# A nanobody against orotate phosphoribosyltransferase

How do you bind a surface that mixes positive charge, small hydroxyl groups, hydrophobic side chains and exposed backbone? Each asks for a different partner, and any polar group we cover needs compensation for the water it loses. That is the problem at this site on orotate phosphoribosyltransferase from Bradymonadales.

Here is the target: MSSLADLKELILRESVQFGEFTLASGQTSRIYIDIRKSSLHSEGAYLIGQCFWERIQSLCPEAKGVGGLTLGADPLVSATAISAHLDGKRFASIIVRKEAKAHGTQRQIEAPGFINPPDQVVAVDDVVTSGGSTLQAIRALREAGFQVKYALAVVDRNAGAKELLADHHVELHSLFSLDDLCK

Here is our starting binder, a nanobody of 126 residues: QVQLVESGGGLVQPGGSLRLSCAASGFSFEYYDDLSLGWFRQAPGQGLEAVAAIYGLPGSTYYADSVKGRFTISRDNSKNTLYLQMNSLRAEDTAVYYCAAQDHSDYVDPGLFEYWGQGTLVTVSS

Computed backbone of the complex, before any changes:
């Protein structure tokens, strides 16, 4: 309620520009979004963590942690785990690395020791477009043996991510759509 | 350690052609379904200009109006290499050309590209 409204105000102030912006598809967008300007902001990290934690308790109360692809998800997973801690709950933050095809590392996941497969985790991302990066994180979490049924983004740009993730049995939710951020 | 290394620049006469290559290491193109790869250029005294970009698989493409029909961006996932085929070159194409990559967004904004090559000089002169 108030946390989500406060977060929207912060995002519009810090992370959103209106204008004419070129996309790699050759199309244009009237909105430019860089959520890192909010997620690396002290108030923004706090609000995102509160909003993600609240949404997770509603969608997936059995979840034991959140995980996402570095670097965009790193502040998100930490902020969510902090909010869970303030609510008296033990909760994992999981970092998923962007590794080239490494033949021997096996260390694509960084996680605390208390979370174990087949515990359920929620995938997180700051902005989803096609959903490909989010799916990469989901695949890495599943390869490590975790269950992933939900993904949570700060912003969904409605560029196909919901359908892509649904095809892989993950239900995408977002705090805001692109329409929510447009005037 | 992600690296991008451009090659293929040089001196060419107007109307000529060059093919730029950008070899990537430290990550694999085929693992990033929403990867943006781009070519940017900077002429003396000018800011960076987006020349061409490719996003996704097999890839949607963007071309600046000044290069449409003359330049072709492509990628070879098996060689982890991005290409820019430049045909019908003009004096105004003279610039340092940079290869860049990101997986965070599909905006063609140089400020959002995380990884950059060193640049390769293209000079179009009689």
């Amino acid at each position: 309620m108030s946390s989500l409204a406060d977060l929207k105000e912060l995002i519009l102030r810090e992370s959103v520009q209106f204008g004419e912006f070129t996309l790699a598809s050759g199309q244009t967008s009237r909105i430019y979004i860089d959520i890192r300007k909010s997620s690396l902001h002290s108030e923004g990290a706090y609000l995102i963590g509160q909003c993600f934690w609240e949404r997770i308790q509603s969608l997936c109360p059995e979840a034991k942690g959140v995980g996402g692809l570095t670097l965009g998800a790193d502040p998100l997973v930490s902020a969510t785990a902090i909010s869970a801690h303030l609510d008296g709950k033990r909760f994992a933050s999981i970092i998923v690395r962007k590794e080239a095809k490494a033949h021997g590392t096996q260390r694509q996941i960084e996680a605390p020791g208390f979370i174990n497969p087949p515990d359920q985790v929620v995938a997180v991302d700051d902005v989803v477009t096609s959903g490909g990066s989010t799916l990469q994180a989901i695949r890495a979490l599943r390869e490590a043996g975790f269950q992933v049924k939900y993904a949570l983004a700060v912003v969904d740009r409605n560029a196909g991510a919901k359908e892509l993730l649904a095809d892989h049995h993950v239900e995408l939710h977002s705090l805001f759509s692109l329409d929510d951020l447009c005037k | 350690q992600v690296q991008l290394v451009e090659s293929g620049g040089g001196l060419v006469q107007p109307g000529g052609s060059l093919r730029l290559s950008c070899a990537a290491s430290g990550f694999s193109f085929e693992y990033y379904d929403d990867l943006s790869l781009g070519w940017f250029r900077q002429a003396p005294g000018q800011g960076l200009e987006a020349v061409a970009a490719i996003y996704g698989l097999p890839g949607s493409t963007y071309y600046a109006d000044s290069v449409k029909g003359r330049f072709t961006i492509s990628r070879d996932n098996s060689k982890n290499t991005l290409y820019l085929q430049m045909n019908s070159l003009r004096a105004e194409d003279t610039a340092v050309y940079y290869c860049a990559a990101q997986d965070h967004s599909d905006y063609v904004d140089p400020g959002l590209f995380e990884y950059w090559g060193q640049g390769t000089l293209v000079t179009v002169s009689s």

Numbering runs sequentially along each chain and follows no antibody convention. All the structures and binding effects come from computation, and none from measurement. Each design is made from the best one so far, which we call the reference, and is compared with it.

Design 1. The Tyr107Thr mutation in CDR3 seems to hurt predicted binding badly. In the reference, this tyrosine lies against target Phe21, Leu23, Ile31, Tyr32 and Arg157, and hydrogen-bonds to the backbone of target Ile31 and Ile33. The mutant has no reliable modelled pose, but threonine is probably too short to supply either the packing or those bonds.

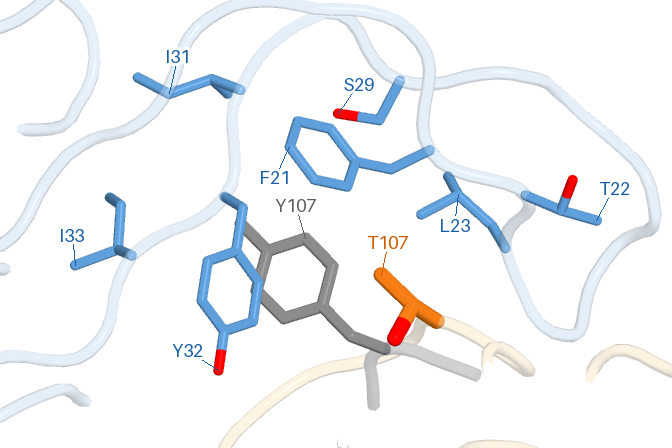
Tyr107Thr near target Phe21, Leu23, Ile31 and Tyr32, with the old side chain gray, the new one orange and target residues blue. These views use one predicted model apiece and draw its polar contacts as dashes; the text follows the consensus of the predictions, so the two can differ.

Design 2. In our computational screen, Tyr55Asp with Tyr107Asn is predicted to weaken binding greatly. Binder Tyr55, in CDR2, rests on target Ala24 and hydrogen-bonds to target Thr129 and Ser130. Both mutations trade a broad ring for a short polar group, and no convincing complex emerges. Lost packing is a plausible cause, though we cannot divide the blame.

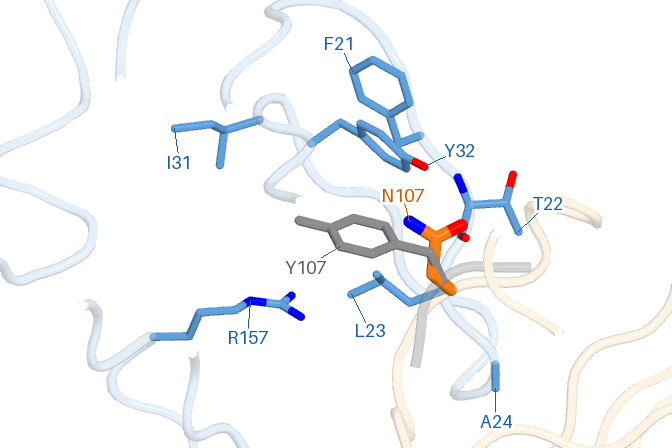
Tyr107Asn, overlaid on the reference pose, near target Phe21, Leu23, Tyr32 and Arg157.

Design 3. The thing to know about Ser60Ala with Asp103Gln is that the pair weakens the predicted interaction. Binder Ser60, in CDR2, touches target Ser25, while binder Asp103, in CDR3, forms a salt bridge with target Lys98. Neutral glutamine cannot preserve that charge pairing. This may explain the loss, but the mutations come together and the new pose is uncertain.

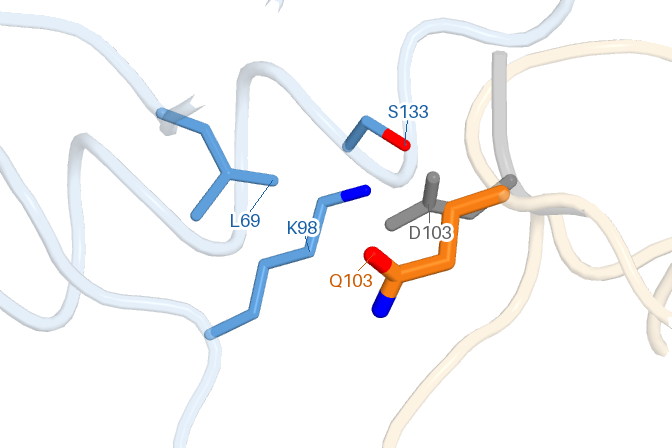
Asp103Gln, overlaid on the reference pose, with target Leu69, Lys98 and Ser133.

Design 4. Relative to the reference, Asp33Gly in CDR1 makes the predicted interaction stronger. The aspartate only grazes target Gly132, and glycine likewise makes little contact. Elsewhere, binder Asp34 gains a hydrogen bond to target Ser130 and binder His104 gains one to target Asp126, although binder Tyr31 leaves target Lys101. Removing a poorly paired charge, or freeing the backbone, may let the loop settle better. This becomes the reference.

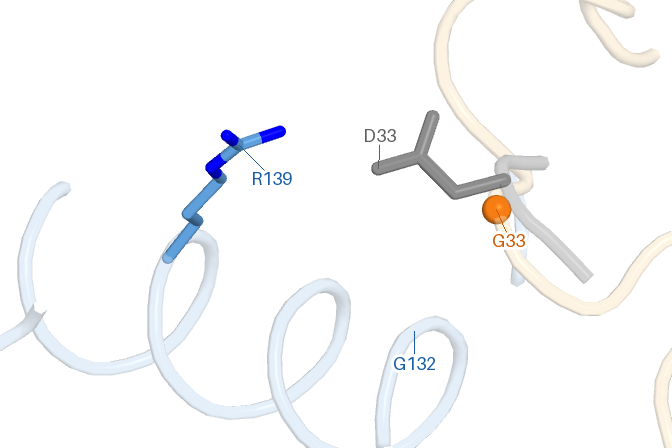
Asp33Gly with target Gly132 and Arg139.

Design 5. Gly33Ala with Asp109Glu seems to do essentially nothing to predicted binding. The alanine packs against target Gly132 and makes a backbone hydrogen bond to target Gln136. In CDR3, binder Asp109 has a hydrogen bond and packing with target Tyr32, whereas the longer glutamate only skims target Glu20, Phe21 and Thr22. Gains and losses may cancel, or all may be small. We keep neither mutation.

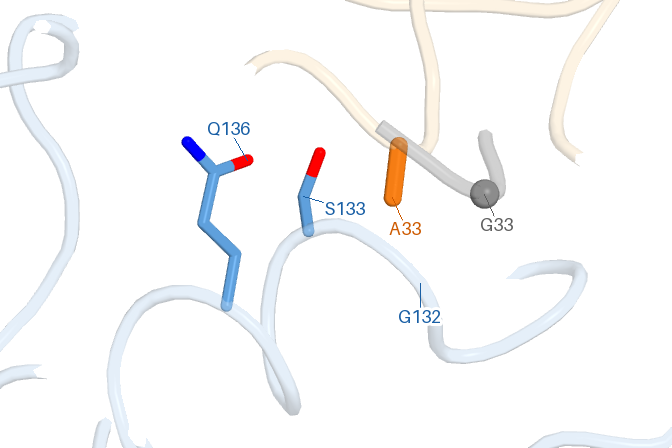
Gly33Ala beside target Gly132, Ser133 and Gln136.

Design 6. In our screen, Tyr107Trp is predicted to weaken binding sharply. No dependable pose remains, even though the side chain is still aromatic. Tryptophan is bulkier and lacks the hydroxyl with which tyrosine can reach the target backbone. Taken with the threonine result, this suggests that the site needs a particular shape and polar tip.

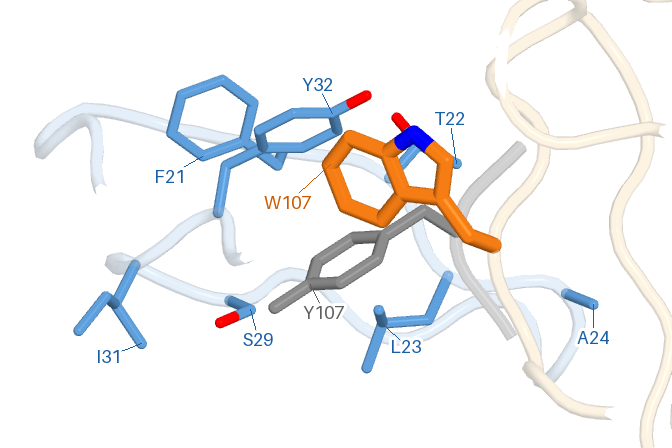
Tyr107Trp, overlaid on the reference pose, among target Phe21, Leu23, Ile31 and Tyr32.

Design 7. The thing to know about Ser60Tyr with Gln102Glu is that they greatly weaken the modelled interaction. Binder Ser60 sits against target Ser25, while binder Gln102, in CDR3, has no lasting target contact. A ring might crowd the former position, or a new charge might disturb CDR3. Without a trustworthy pose, the contacts cannot settle this.

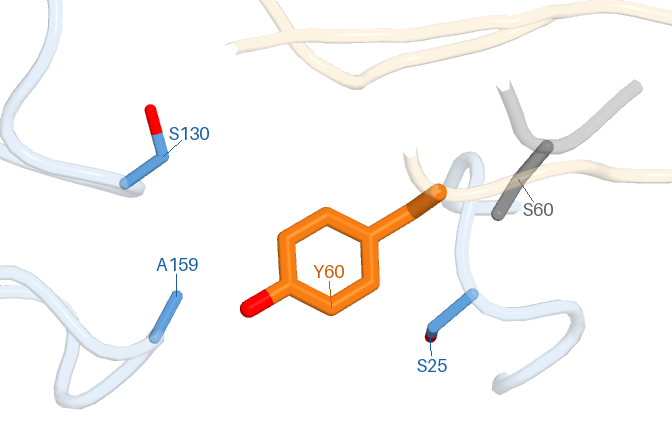
Ser60Tyr with target Ser25, Ser130 and Ala159.

Design 8. Relative to the reference, Phe27Tyr with Asp106Leu makes the predicted interaction far weaker. Binder Phe27, in CDR1, contacts target Glu99. Binder Asp106, in CDR3, touches target Leu23, pairs its backbone with target Ala24 and forms a salt bridge with target Arg157. The mutant cannot be placed reliably. Losing the salt bridge looks more disruptive than adding a hydroxyl, but neither mutation is tested alone.

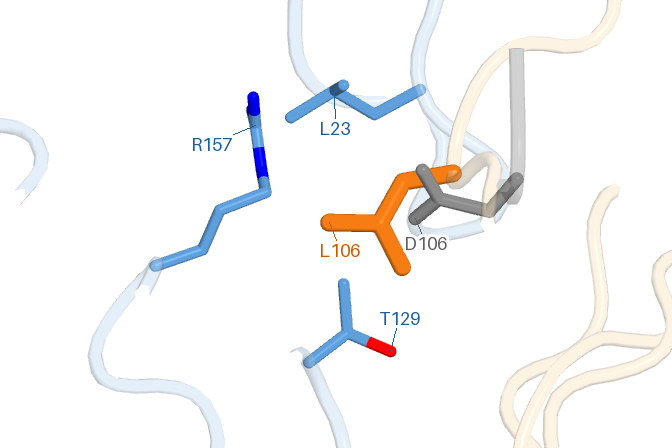
Asp106Leu near target Leu23, Thr129 and Arg157.

Design 9. Asp106Asn with Tyr107Glu seems to hurt a great deal in the prediction. Asparagine keeps roughly the shape of aspartate but drops the charge facing target Arg157. Glutamate puts a charge where the ring meets target Phe21 and Leu23, and burying it there should be costly. Either could explain why no clear binding pose appears.

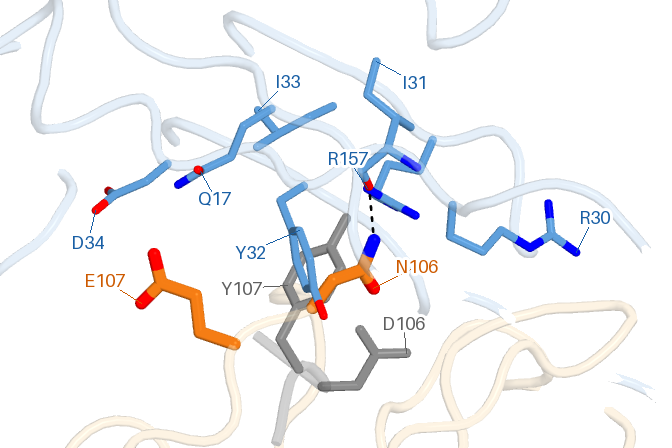
Asp106Asn and Tyr107Glu with target Ile31, Tyr32, Ile33 and Arg157.

Design 10. Our screen predicts that Gly26Leu with Asp34Tyr, both in CDR1, weakens binding severely. Binder Gly26 hardly reaches target Glu99, but binder Asp34 hydrogen-bonds to target Thr129 and Ser130 and to the backbone of target Gly132 and Ser133. Such a cradle of hydroxyls and amides suits a compact carboxylate, and tyrosine probably does not fit. The pose is unresolved, however, and replacing glycine may also strain the loop.

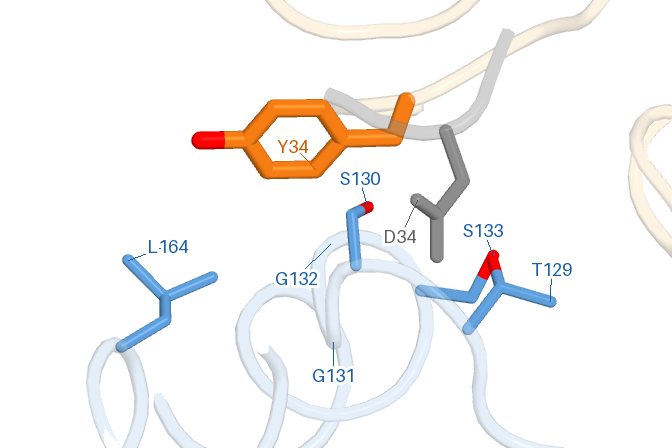
Asp34Tyr beside the target stretch from Thr129 to Ser133.

Design 11. The thing to know about Ser28Thr with Asp109Leu is that together they strengthen the predicted interaction. Binder position 28, in CDR1, keeps its backbone hydrogen bond to target Glu99. The leucine gives up the aspartate's contacts with target Tyr32 and lightly touches target Phe21. Binder Tyr31 and Tyr32 gain packing on target Glu99, while binder His104 loses its bond to target Asp126. A nonpolar side chain may suit these aromatic surroundings better than either acid, though the credit belongs to the pair. Both join Gly33 in the new reference.

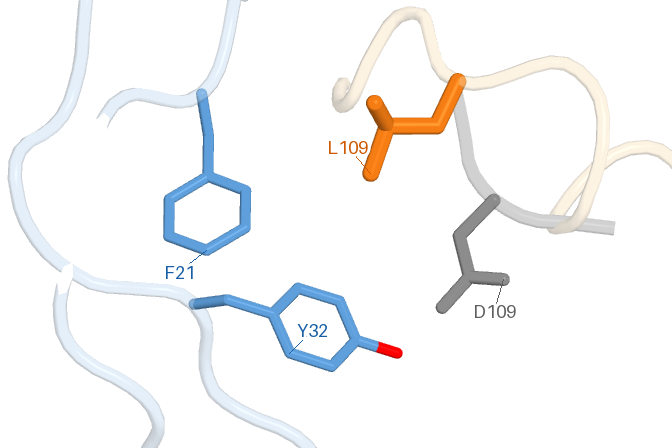
Asp109Leu with target Phe21 and Tyr32.

Design 12. Relative to the reference, Ser36Thr with His104Tyr makes the modelled interaction stronger. In CDR1, the serine has no steady contact and the threonine just brushes target Ala24. In CDR3, tyrosine keeps histidine's packing on target Arg36 but loses the hydrogen bond. Binder Thr61 also gains a backbone pairing with target Ala24. The larger ring may lie better against arginine, or threonine may steady the binder's fold. We carry both forward.

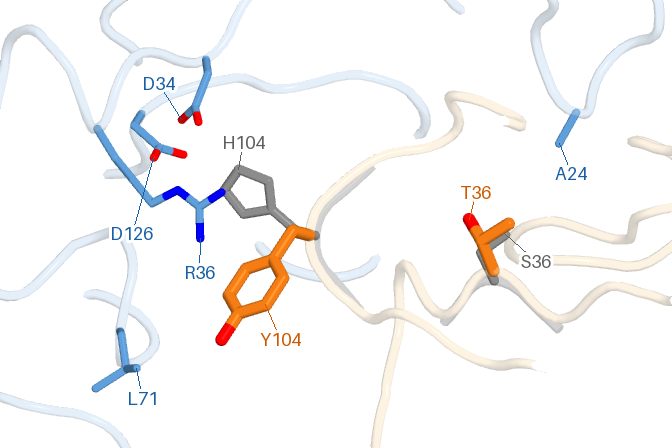
His104Tyr and Ser36Thr with target Ala24, Arg36, Leu71 and Asp126.

Design 13. Phe27Arg with Tyr32Ile, both in CDR1, seems to hurt predicted binding. Where phenylalanine only grazes target Glu99, arginine presses against target Lys98, bringing like charges together. Isoleucine loses the tyrosine's packing on target Lys98 and Glu99, and binder Thr28 and Tyr31 also let go of that glutamate. Repulsion and lost packing probably outweigh new contacts with target Leu23 and Ala24, and the reference stands.

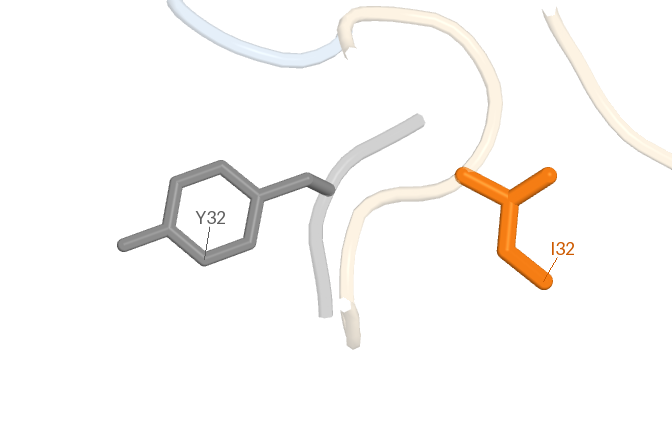
Binder Tyr32Ile, with the old binder overlaid on the new pose and no target residue near enough to draw.

Design 14. In our screen, Tyr55Gln with Ser60Met is predicted to leave binding about the same. Glutamine gives up the ring's packing on target Ala24, Thr129 and Ser130, keeping only a faint contact with the alanine. Methionine packs more fully than serine on target Ser25, and binder Thr61 gains a backbone pairing with target Gly26. One part of CDR2 may be compensating for another. Neither mutation is retained.

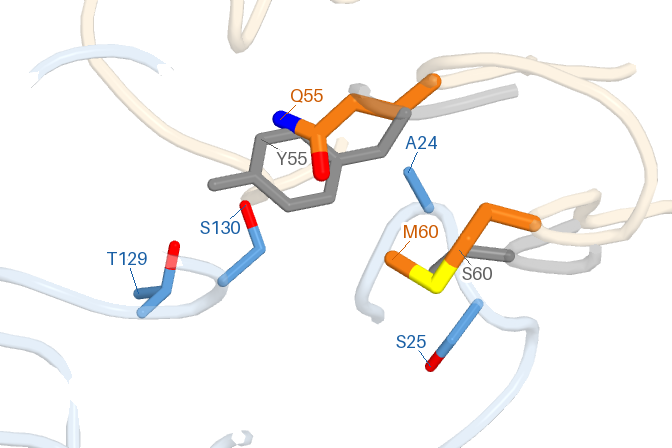
Tyr55Gln and Ser60Met near target Ala24, Ser25, Thr129 and Ser130.

Design 15. The thing to know about Tyr55Ile with Tyr107Phe is that they weaken the predicted interaction. Isoleucine holds on to target Ala24 but loses target Thr129 and Ser130. Phenylalanine still packs among target Phe21, Leu23 and Tyr32, but cannot hydrogen-bond to the backbone of target Ile31 and Ile33. Since the previous design tolerates losing binder Tyr55, the missing hydroxyl at 107 is a reasonable suspect, though it is not isolated here.

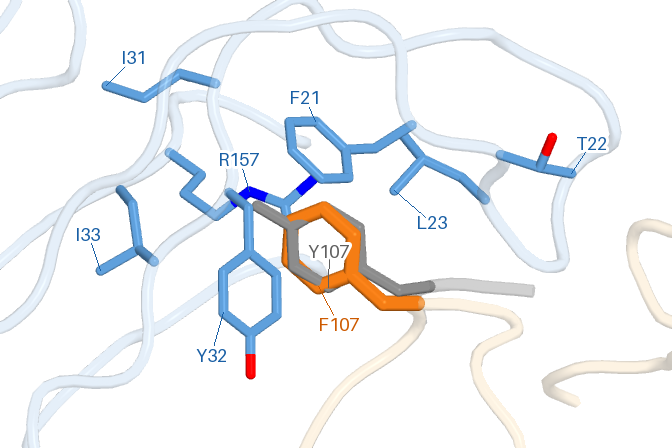
Tyr107Phe among target Phe21, Leu23, Ile31, Tyr32, Ile33 and Arg157.

The best overall is design 12, which carries Ser28Thr, Asp33Gly, Ser36Thr, His104Tyr and Asp109Leu. Its predicted binding is far better than that of the start, and its interface is modelled with moderate confidence.

Here is its sequence: QVQLVESGGGLVQPGGSLRLSCAASGFTFEYYGDLTLGWFRQAPGQGLEAVAAIYGLPGSTYYADSVKGRFTISRDNSKNTLYLQMNSLRAEDTAVYYCAAQDYSDYVLPGLFEYWGQGTLVTVSS

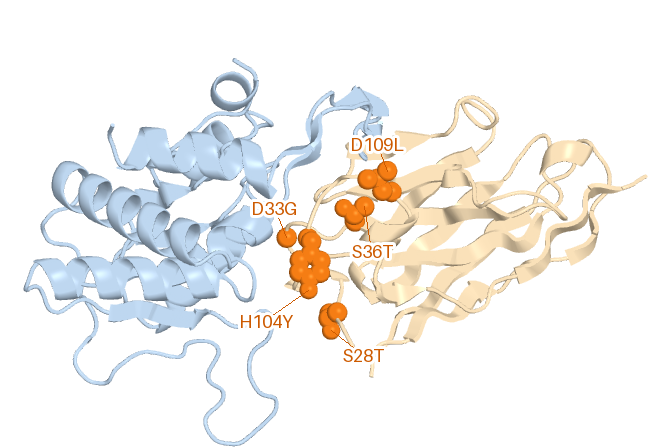
The final complex, with the target pale blue, the binder pale orange and side chains that differ from the start as orange spheres.

So what does this target want? Most clearly, the predictions favor tyrosine at binder position 107, with a ring for target Phe21, Leu23 and Tyr32 and a hydroxyl for the nearby backbone. On the evidence of paired mutations, they also favor binder aspartates with specific partners: Asp34 at the target's Ser130 to Ser133 segment, Asp103 at target Lys98 and Asp106 at target Arg157. Binder Thr61, Tyr62, Asp106 and Val108 hold the target's Thr22 to Ala24 stretch through backbone hydrogen bonds.

Around that core, the predictions favor a small residue at binder position 33, tyrosines at 32 and 104 against long charged side chains, and leucine at 109, accompanied by threonines at 28 and 36. Positions 55 and 60 allow some joint variation. The predictions argue against replacing Tyr107, removing the partnered acids, putting a bulky ring at 34 or perhaps 60, and bringing positive charge close to target Lys98.